Design review of a minibinder against a PIN family toxin component

The target is a putative toxin-antitoxin system toxin component of the PIN family from Chloroflexota, possibly a single domain of it: MTERLRAVFDTNVIVSAFLSRSPTSPTQELIDRWLADEFTLVVCTAIVDELIEKLVERGVARSEIETFVALLDAFAEWVDIQEAAVVRLIPDDADDDVVIACALAGKADFVVTYDPHFAPLSNSYQGVRITKALPFLWAVRRDQPPAAK

The starting design is a 63-residue minibinder: SFRRIIKRLRKQFQEIVSFLFALGLSGKINSKLFSSKRIPKIKELVTKKFYRSLAKLIEEYEQ

Co-folded model of the target and the binder:
């Protein structure tokens, strides 16, 4: 237990935190635990720009979007991926390329996504695990991983 | 410089608290993330995170 978990969130994970009606939303709990300083959220400009567009499209009030962006500006770790983009590796989906590029540039342990192109839990790319919100929440809730048997 | 970093951190904190206060008064919250129940919790988390960050910077500077 010597290092914090570092994660990149796909924009739809954050959109879920805004819209979920569930009293036990994993994505809302992840935002709360991020603000509680339990893990590092890694972002880049392209991801945040896409997030803003999606929140506007969903009708989220401007003041709510501005408040969340201010939280990202203050508390997220920002990485620059302009020249390090992995467009050549995965040309099929530009949004997925940006998420992976951000994770590699920011040395994230996880990419958290609901995109089916990122097959669940068993997938990894260059040491970055690709998972959905609930399995990542399990990783954050534990003080240490279970011992290997 | 250290003083500029502290000034920027304080400005970011003041801006966030101002945004949260305005949300609490606006009545124009239409998402579940910033509901009236959650804003006080978010304010508390933000305040704790800010002072934790400040303490780390002061400790690092003193070394």
């Amino acid at each position: 237990m010597t290092e914090r978990l570092r994660a990149v969130f796909d924009t739809n994970v954050i959109v879920s935190a805004f819209l979920s009606r569930s009293p036990t939303s994993p994505t809302q709990e992840l935002i709360d635990r991020w603000l509680a300083d339990e893990f590092t959220l890694v972002v880049c400009t392209a991801i945040v720009d896409e997030l803003i567009e999606k929140l506007v499209e969903r009708g989220v009030a401007r003041s709510e979007i501005e408040t969340f962006v201010a939280l990202l500006d203050a508390f997220a770790e920002w990485v620059d991926i302009q020249e390090a983009a992995v467009v050549r590796l995965i040309p099929d989906d530009a949004d997925d390329d940006v998420v992976i590029a951000c994770a590699l540039a920011g040395k994230a342990d996880f990419v958290v996504t609901y995109d089916p192109h990122f097959a669940p839990l068993s997938n990894s790319y260059q040491g970055v695990r690709i998972t959905k919100a609930l399995p990542f929440l399990w990783a954050v809730r534990r003080d240490q991983p279970p011992a290997a048997k | 410089s250290f003083r500029r970093i502290i000034k920027r951190l304080r400005k970011q904190f003041q801006e966030i608290v101002s945004f949260l206060f305005a949300l609490g008064l606006s009545g124009k919250i239409n998402s579940k993330l910033f509901s009236s129940k959650r804003i006080p919790k978010i304010k508390e988390l933000v305040t704790k995170k800010f002072y934790r960050s400040l303490a780390k910077l002061i400790e690092e500077y003193e070394q």

The site is largely helical. Its hydrophobic residues include the target's Phe18, Leu35, Phe68, Leu71 and Phe75, accompanied by the acidic Asp32, Asp37 and Glu64. The binder meets it with two helices and the loop between them. All structures and binding outcomes here come from computation, not measurement.

The first candidate is I16W/F19S, in the binder's first helix. Ile16 rests on the target's Ala70, Leu71 and Phe75, and Phe19 on its Thr67 and Ala70. The pair is predicted to be strongly deleterious, with no reliable binding pose. Tryptophan may be too bulky here, though serine also removes contact surface.

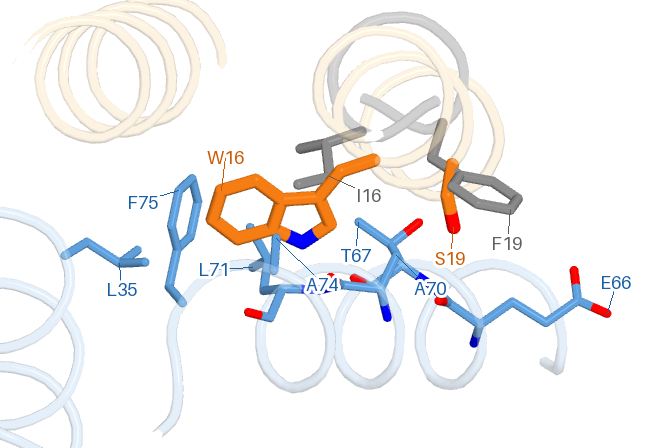
I16W/F19S overlaid on the earlier pose near the target's Thr67, Ala70, Leu71 and Phe75, with old side chains gray, new ones orange and target residues blue. These views use one predicted model apiece and draw its polar contacts as dashes; a bond that most other predictions lack is treated as absent in the text.

S31F/K32V alters the binder's loop. Ser31 touches the target's Phe18 and hydrogen-bonds to its Glu64, while Lys32 pairs backbones with Phe18 and lies against target residues 19 to 21. This candidate is predicted to be highly deleterious, and its placement is uncertain. Phenylalanine cannot supply serine's side-chain hydrogen bond, and branched valine may strain the loop.

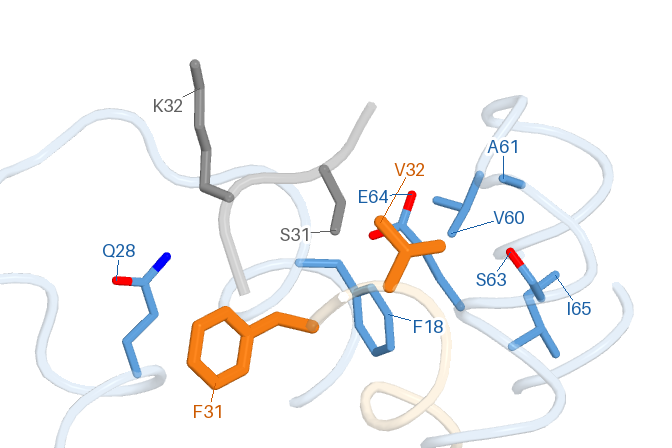
S31F/K32V overlaid on the earlier pose beside the target's Phe18, Gln28 and Glu64.

In the second helix, R38N/K49R replaces two basic residues. Arg38 forms a salt bridge with the target's Asp32. Lys49 forms one with its Asp37, lies on its Leu35 and Phe75, and sits near the like charge of its Arg4. The predicted effect is strongly deleterious. Arg49 keeps the bridge and adds bonds to the target's backbone, but Asn38 holds no steady contact and the binder's Ile16 leaves the target's Ala70 and Leu71. These losses may outweigh the gains.

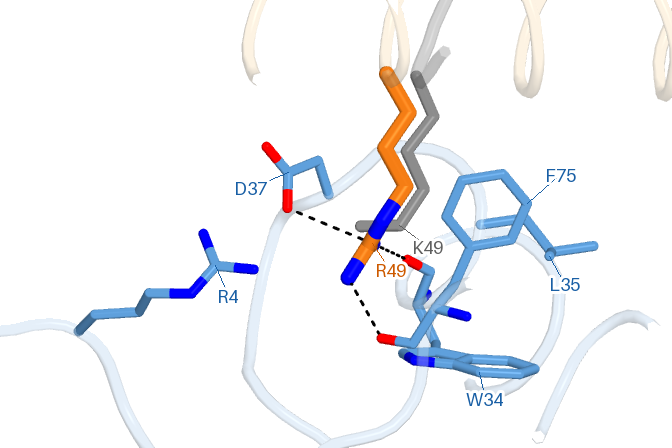
K49R with the target's Arg4, Trp34, Leu35, Asp37 and Phe75.

F34Y/K41R makes two conservative substitutions. The loop's Phe34 nestles among the target's Phe18, Glu64, Thr67, Phe68 and Leu71, and Lys41 pairs with the target's Asp32. Together they are predicted to be severely deleterious. Tyr34 bonds to the backbone of Glu64 and Phe68 but stops packing against Phe68 and Leu71, while Arg41 loses the salt bridge. A hydroxyl may fit this hydrophobic pocket poorly, though either substitution could be responsible.

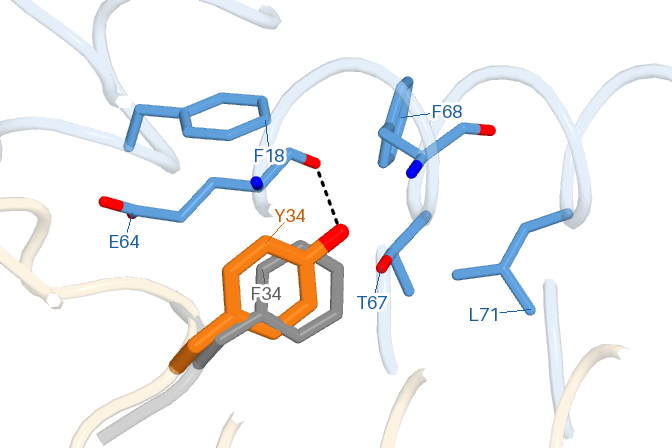
F34Y among the target's Phe18, Glu64, Thr67, Phe68 and Leu71.

I16E/R38N changes Ile16, on the target's Ala70, Leu71 and Phe75, along with Arg38, the partner of its Asp32. It is predicted to be strongly deleterious and yields no dependable pose. Putting a charge on a hydrophobic patch while removing a salt bridge is plausibly costly on both counts.

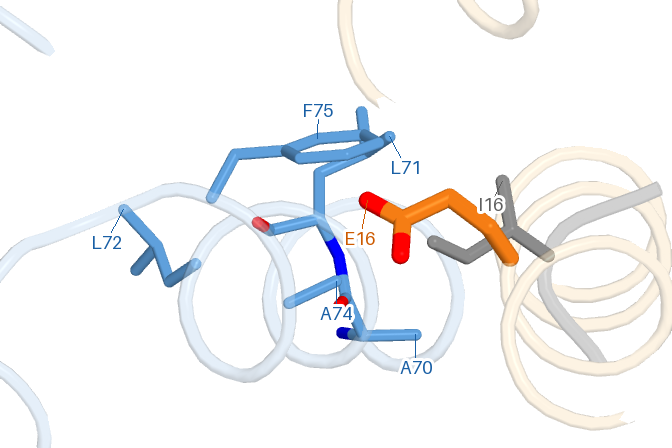
I16E overlaid on the earlier pose near the target's Ala70, Leu71 and Phe75.

F19L changes only the binder's ring on the target's Thr67 and Ala70. The substitution is predicted to be deleterious. The new leucine touches the target's Leu71 instead, and the binder's Ala22 reaches Thr67, while its Ile16 loses Ala70 and Leu71 and its Gln12 loses Ala74. The first helix seems to shift into a poorer fit.

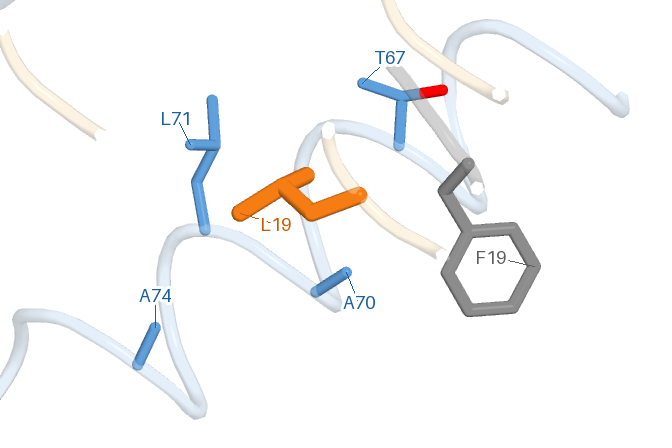
F19L with the old binder overlaid on the new pose, near the target's Thr67, Ala70 and Leu71.

L45V/K56A shortens two side chains of the second helix. Leu45 lies across the target's Asp32, Leu35 and Ala36, whereas Lys56 only grazes its Asp37. The candidate is predicted to be highly deleterious, without a trustworthy pose. Valine's shorter reach and weaker helix preference are possible causes, though the alanine may contribute.

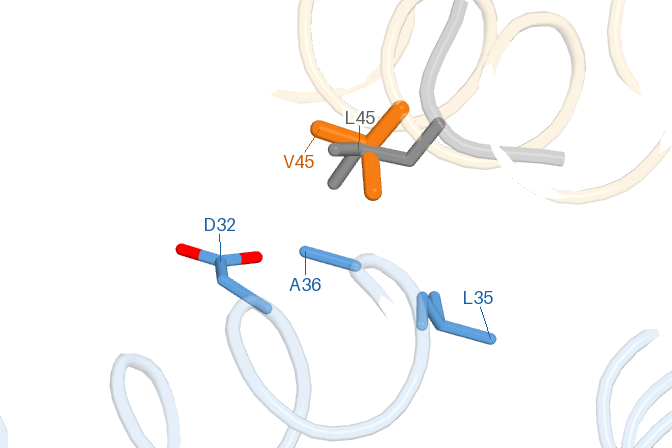
L45V beside the target's Asp32, Leu35 and Ala36.

R38G/K49M replaces the binder residues that pair with the target's Asp32 and Asp37. A strongly deleterious effect is predicted, and no clear pose emerges. Neither new residue can form a salt bridge, and glycine may also loosen the helix.

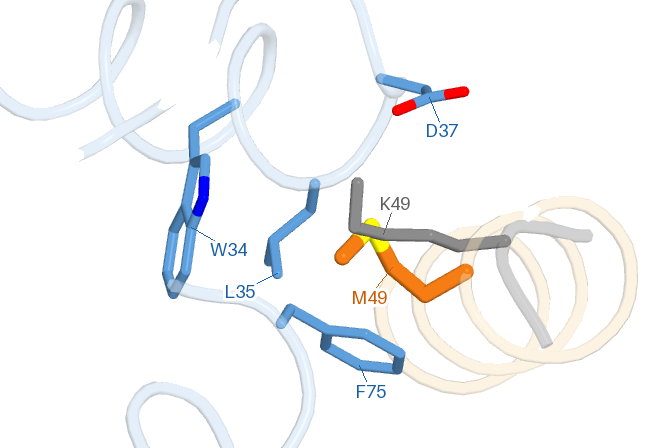
K49M overlaid on the earlier pose near the target's Leu35, Asp37 and Phe75.

N30L/K49M combines the same substitution at Lys49, the partner of the target's Asp37, with one at Asn30, a loop residue bonded to the backbone of the target's Gly59 and Ala61. It too is predicted to be severely deleterious, with an unresolved pose. Leucine cannot make asparagine's side-chain bonds, but that loss cannot be separated from the methionine's effect.

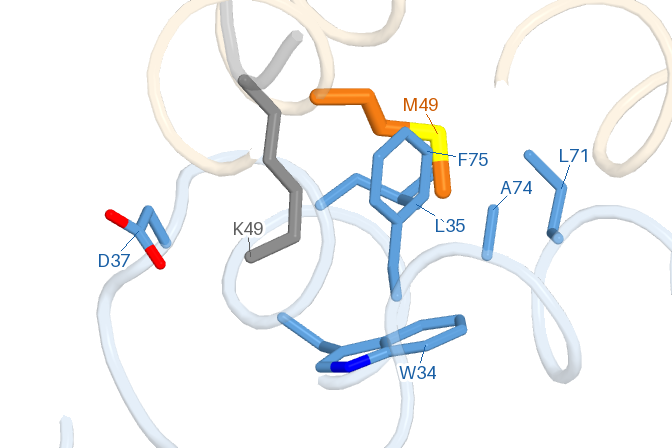
K49M overlaid on the earlier pose near the target's Trp34, Leu35, Asp37 and Phe75.

F19Q returns to the binder's ring on the target's Thr67 and Ala70. It is predicted to be beneficial and is carried forward as the best design so far. Gln19 keeps only the Thr67 contact, and the binder's Ile16 loses the target's Phe75, so contacts do not explain the gain. Since leucine fared poorly, this position may be exposed enough to prefer a long polar side chain.

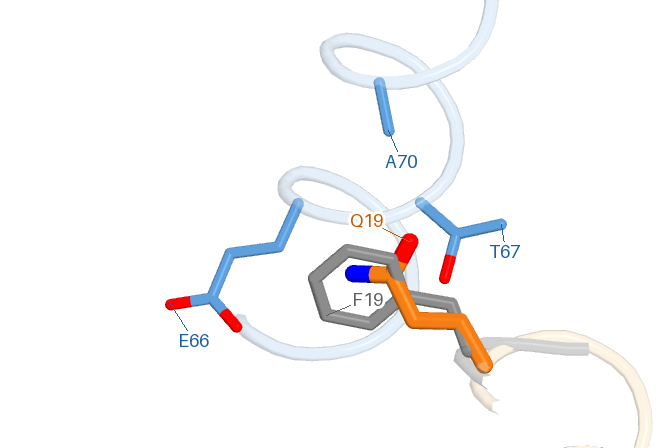
F19Q next to the target's Glu66, Thr67 and Ala70.

On that background comes F50E/K56R. Phe50 just brushes the target's Phe75, and Lys56 now bridges to its Asp37, close to its Arg4. The pair is predicted to be strongly deleterious, leaving the binding mode uncertain. Phe50 may support the binder's own fold, or the larger arginine may sit badly near Arg4.

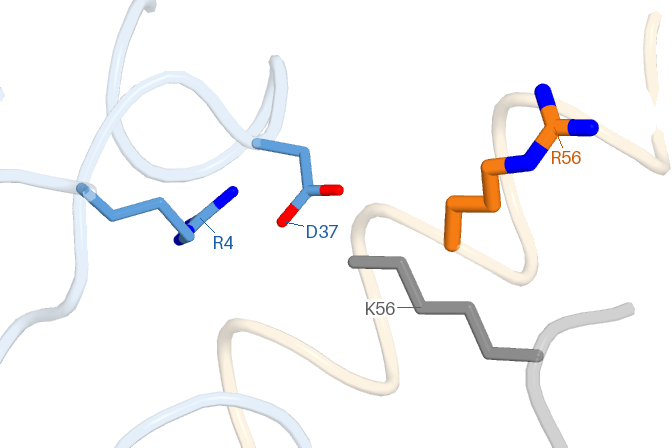
K56R overlaid on the earlier pose near the target's Arg4 and Asp37.

L23K/L33I replaces two binder leucines. Leu23 covers the target's Ser63, Glu64 and Thr67, and the loop's Leu33 fits among its Ala17, Phe18, Ile31 and Phe68. The prediction is highly deleterious, with no convincing pose. Isoleucine's different branching may not suit that pocket, and lysine may cover the helix surface less well.

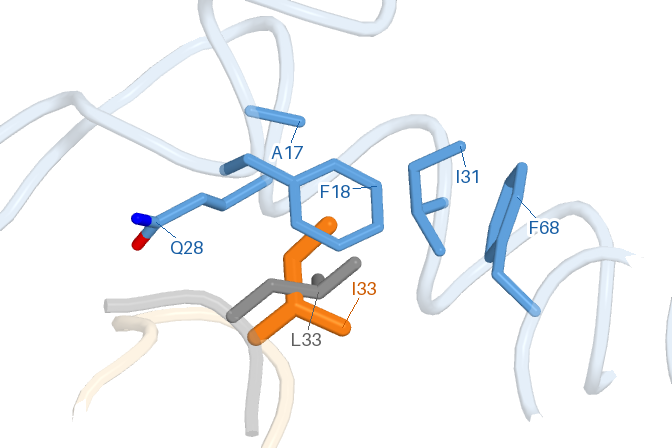
L33I among the target's Ala17, Phe18, Ile31 and Phe68.

In Q12M/L23Q, the outgoing Gln12 hydrogen-bonds to the target's Asp73 and touches its Ala74, while Leu23 lies on its Ser63, Glu64 and Thr67. This candidate is predicted to be strongly deleterious. Met12 touches both of its old partners but loses the bond, and Gln23 bonds to Thr67 and the Ser63 backbone. The new bonds apparently fail to repay the lost one and the lost hydrophobic cover.

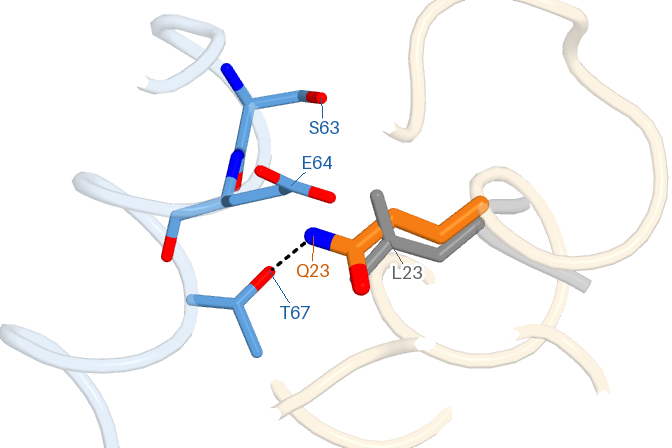
L23Q against the target's Ser63, Glu64 and Thr67.

K49L alone replaces the lysine that lies on the target's Leu35 and Phe75 and bridges to its Asp37. It is predicted to be severely deleterious, and the binder has no reliable placement. In this background, losing the salt bridge seems to cost more than a hydrophobic side chain returns.

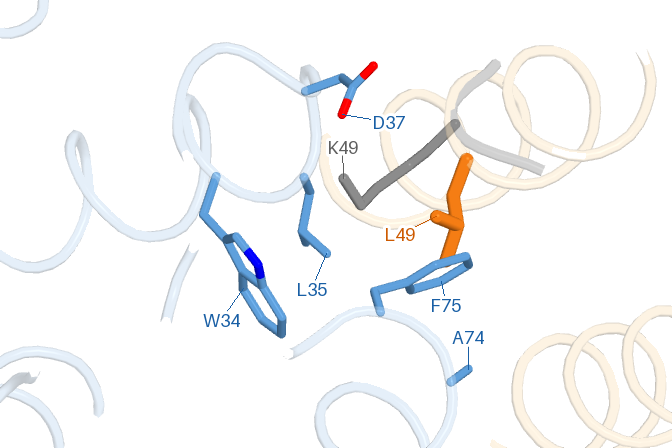
K49L overlaid on the earlier pose near the target's Leu35, Asp37 and Phe75.

L23T isolates the leucine over the target's Ser63, Glu64 and Thr67. Its predicted effect is strongly deleterious. Thr23 bonds to Thr67 but gives up the packing, although the binder's Ile16 regains the target's Phe75. In line with the lysine and glutamine candidates, position 23 appears to need hydrophobic bulk more than a polar partner.

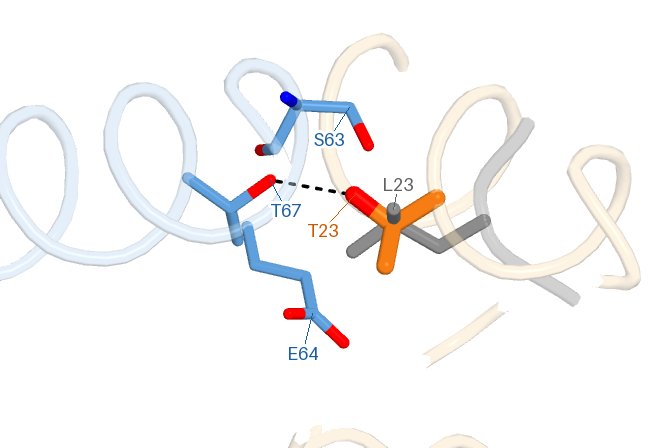
L23T beside the target's Ser63, Glu64 and Thr67.

K32G/K49L changes two binder lysines. Lys32 pairs backbones with the target's Phe18 and touches its Leu19 and Ser20, near the positive Arg21, while Lys49 bridges to its Asp37. The combination is predicted to be beneficial and becomes the best design so far. Gly32 keeps the backbone pairing and adds a bond to the target's Gln28, and Leu49 rests on Leu35, Asp37 and Phe75. Because K49L alone fared badly, glycine makes the difference here, probably by removing repulsion and letting the loop settle. Whether the leucine helps is unknown, as K32G is never tried alone.

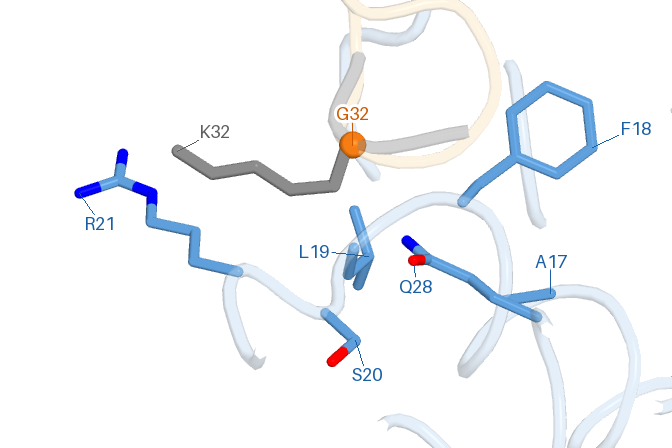
K32G near the target's Phe18, Ser20, Arg21 and Gln28.

F50Y/L54V is built on that design. Phe50 makes only glancing contact with the target's Phe75, and Leu54 has no lasting contact with the target. The pair is predicted to be beneficial and is kept. Neither new residue gains a contact, but the binder's Leu33 now bonds to the backbone of the target's Phe18, and its Arg52 to that of Ala36. The effect is probably indirect, through the binder's own packing, and cannot be assigned to either substitution.

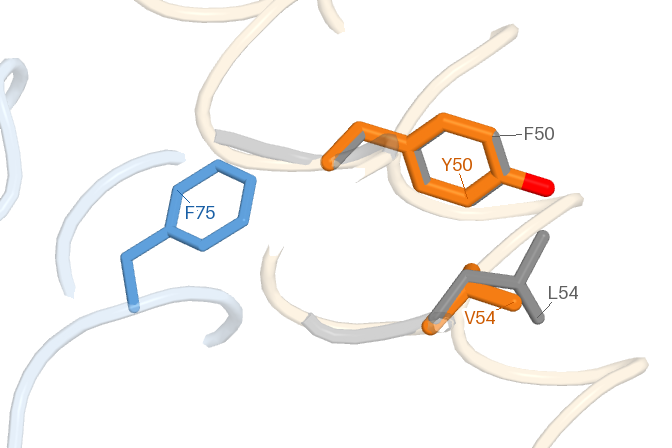
F50Y/L54V with the target's Phe75.

The best design overall carries F19Q/K32G/K49L/F50Y/L54V and is predicted to bind far better than the start, with a confidently modelled interface: SFRRIIKRLRKQFQEIVSQLFALGLSGKINSGLFSSKRIPKIKELVTKLYYRSVAKLIEEYEQ

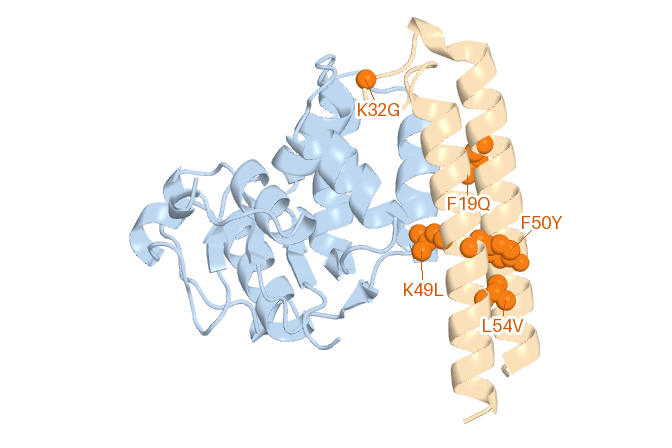
The final complex, with the target pale blue, the binder pale orange and side chains that differ from the start as orange spheres.

The predictions favor a binder whose loop sets Leu33 and Phe34 into the hydrophobic surface around the target's Phe18 and Phe68. Ser31 holds the target's Glu64, and glycine at 32 allows backbone bonds without placing a positive charge near the target's Arg21. The first helix does best with hydrophobic Ile16 and Leu23 and polar Gln12 and Gln19. The second offers Leu45 and Val46 to the target's Leu35, Arg38 and Lys41 to its Asp32, and Arg52 and Lys56 to its Asp37.

The clearest things to avoid are threonine at binder position 23, leucine at 19, and leucine at 49 without the accompanying glycine at 32. With less certainty, since they come from paired substitutions, the predictions also disfavor great bulk or charge at 16, reshaping residues 31, 33, 34 or 45, and giving up the salt bridges to the target's Asp32.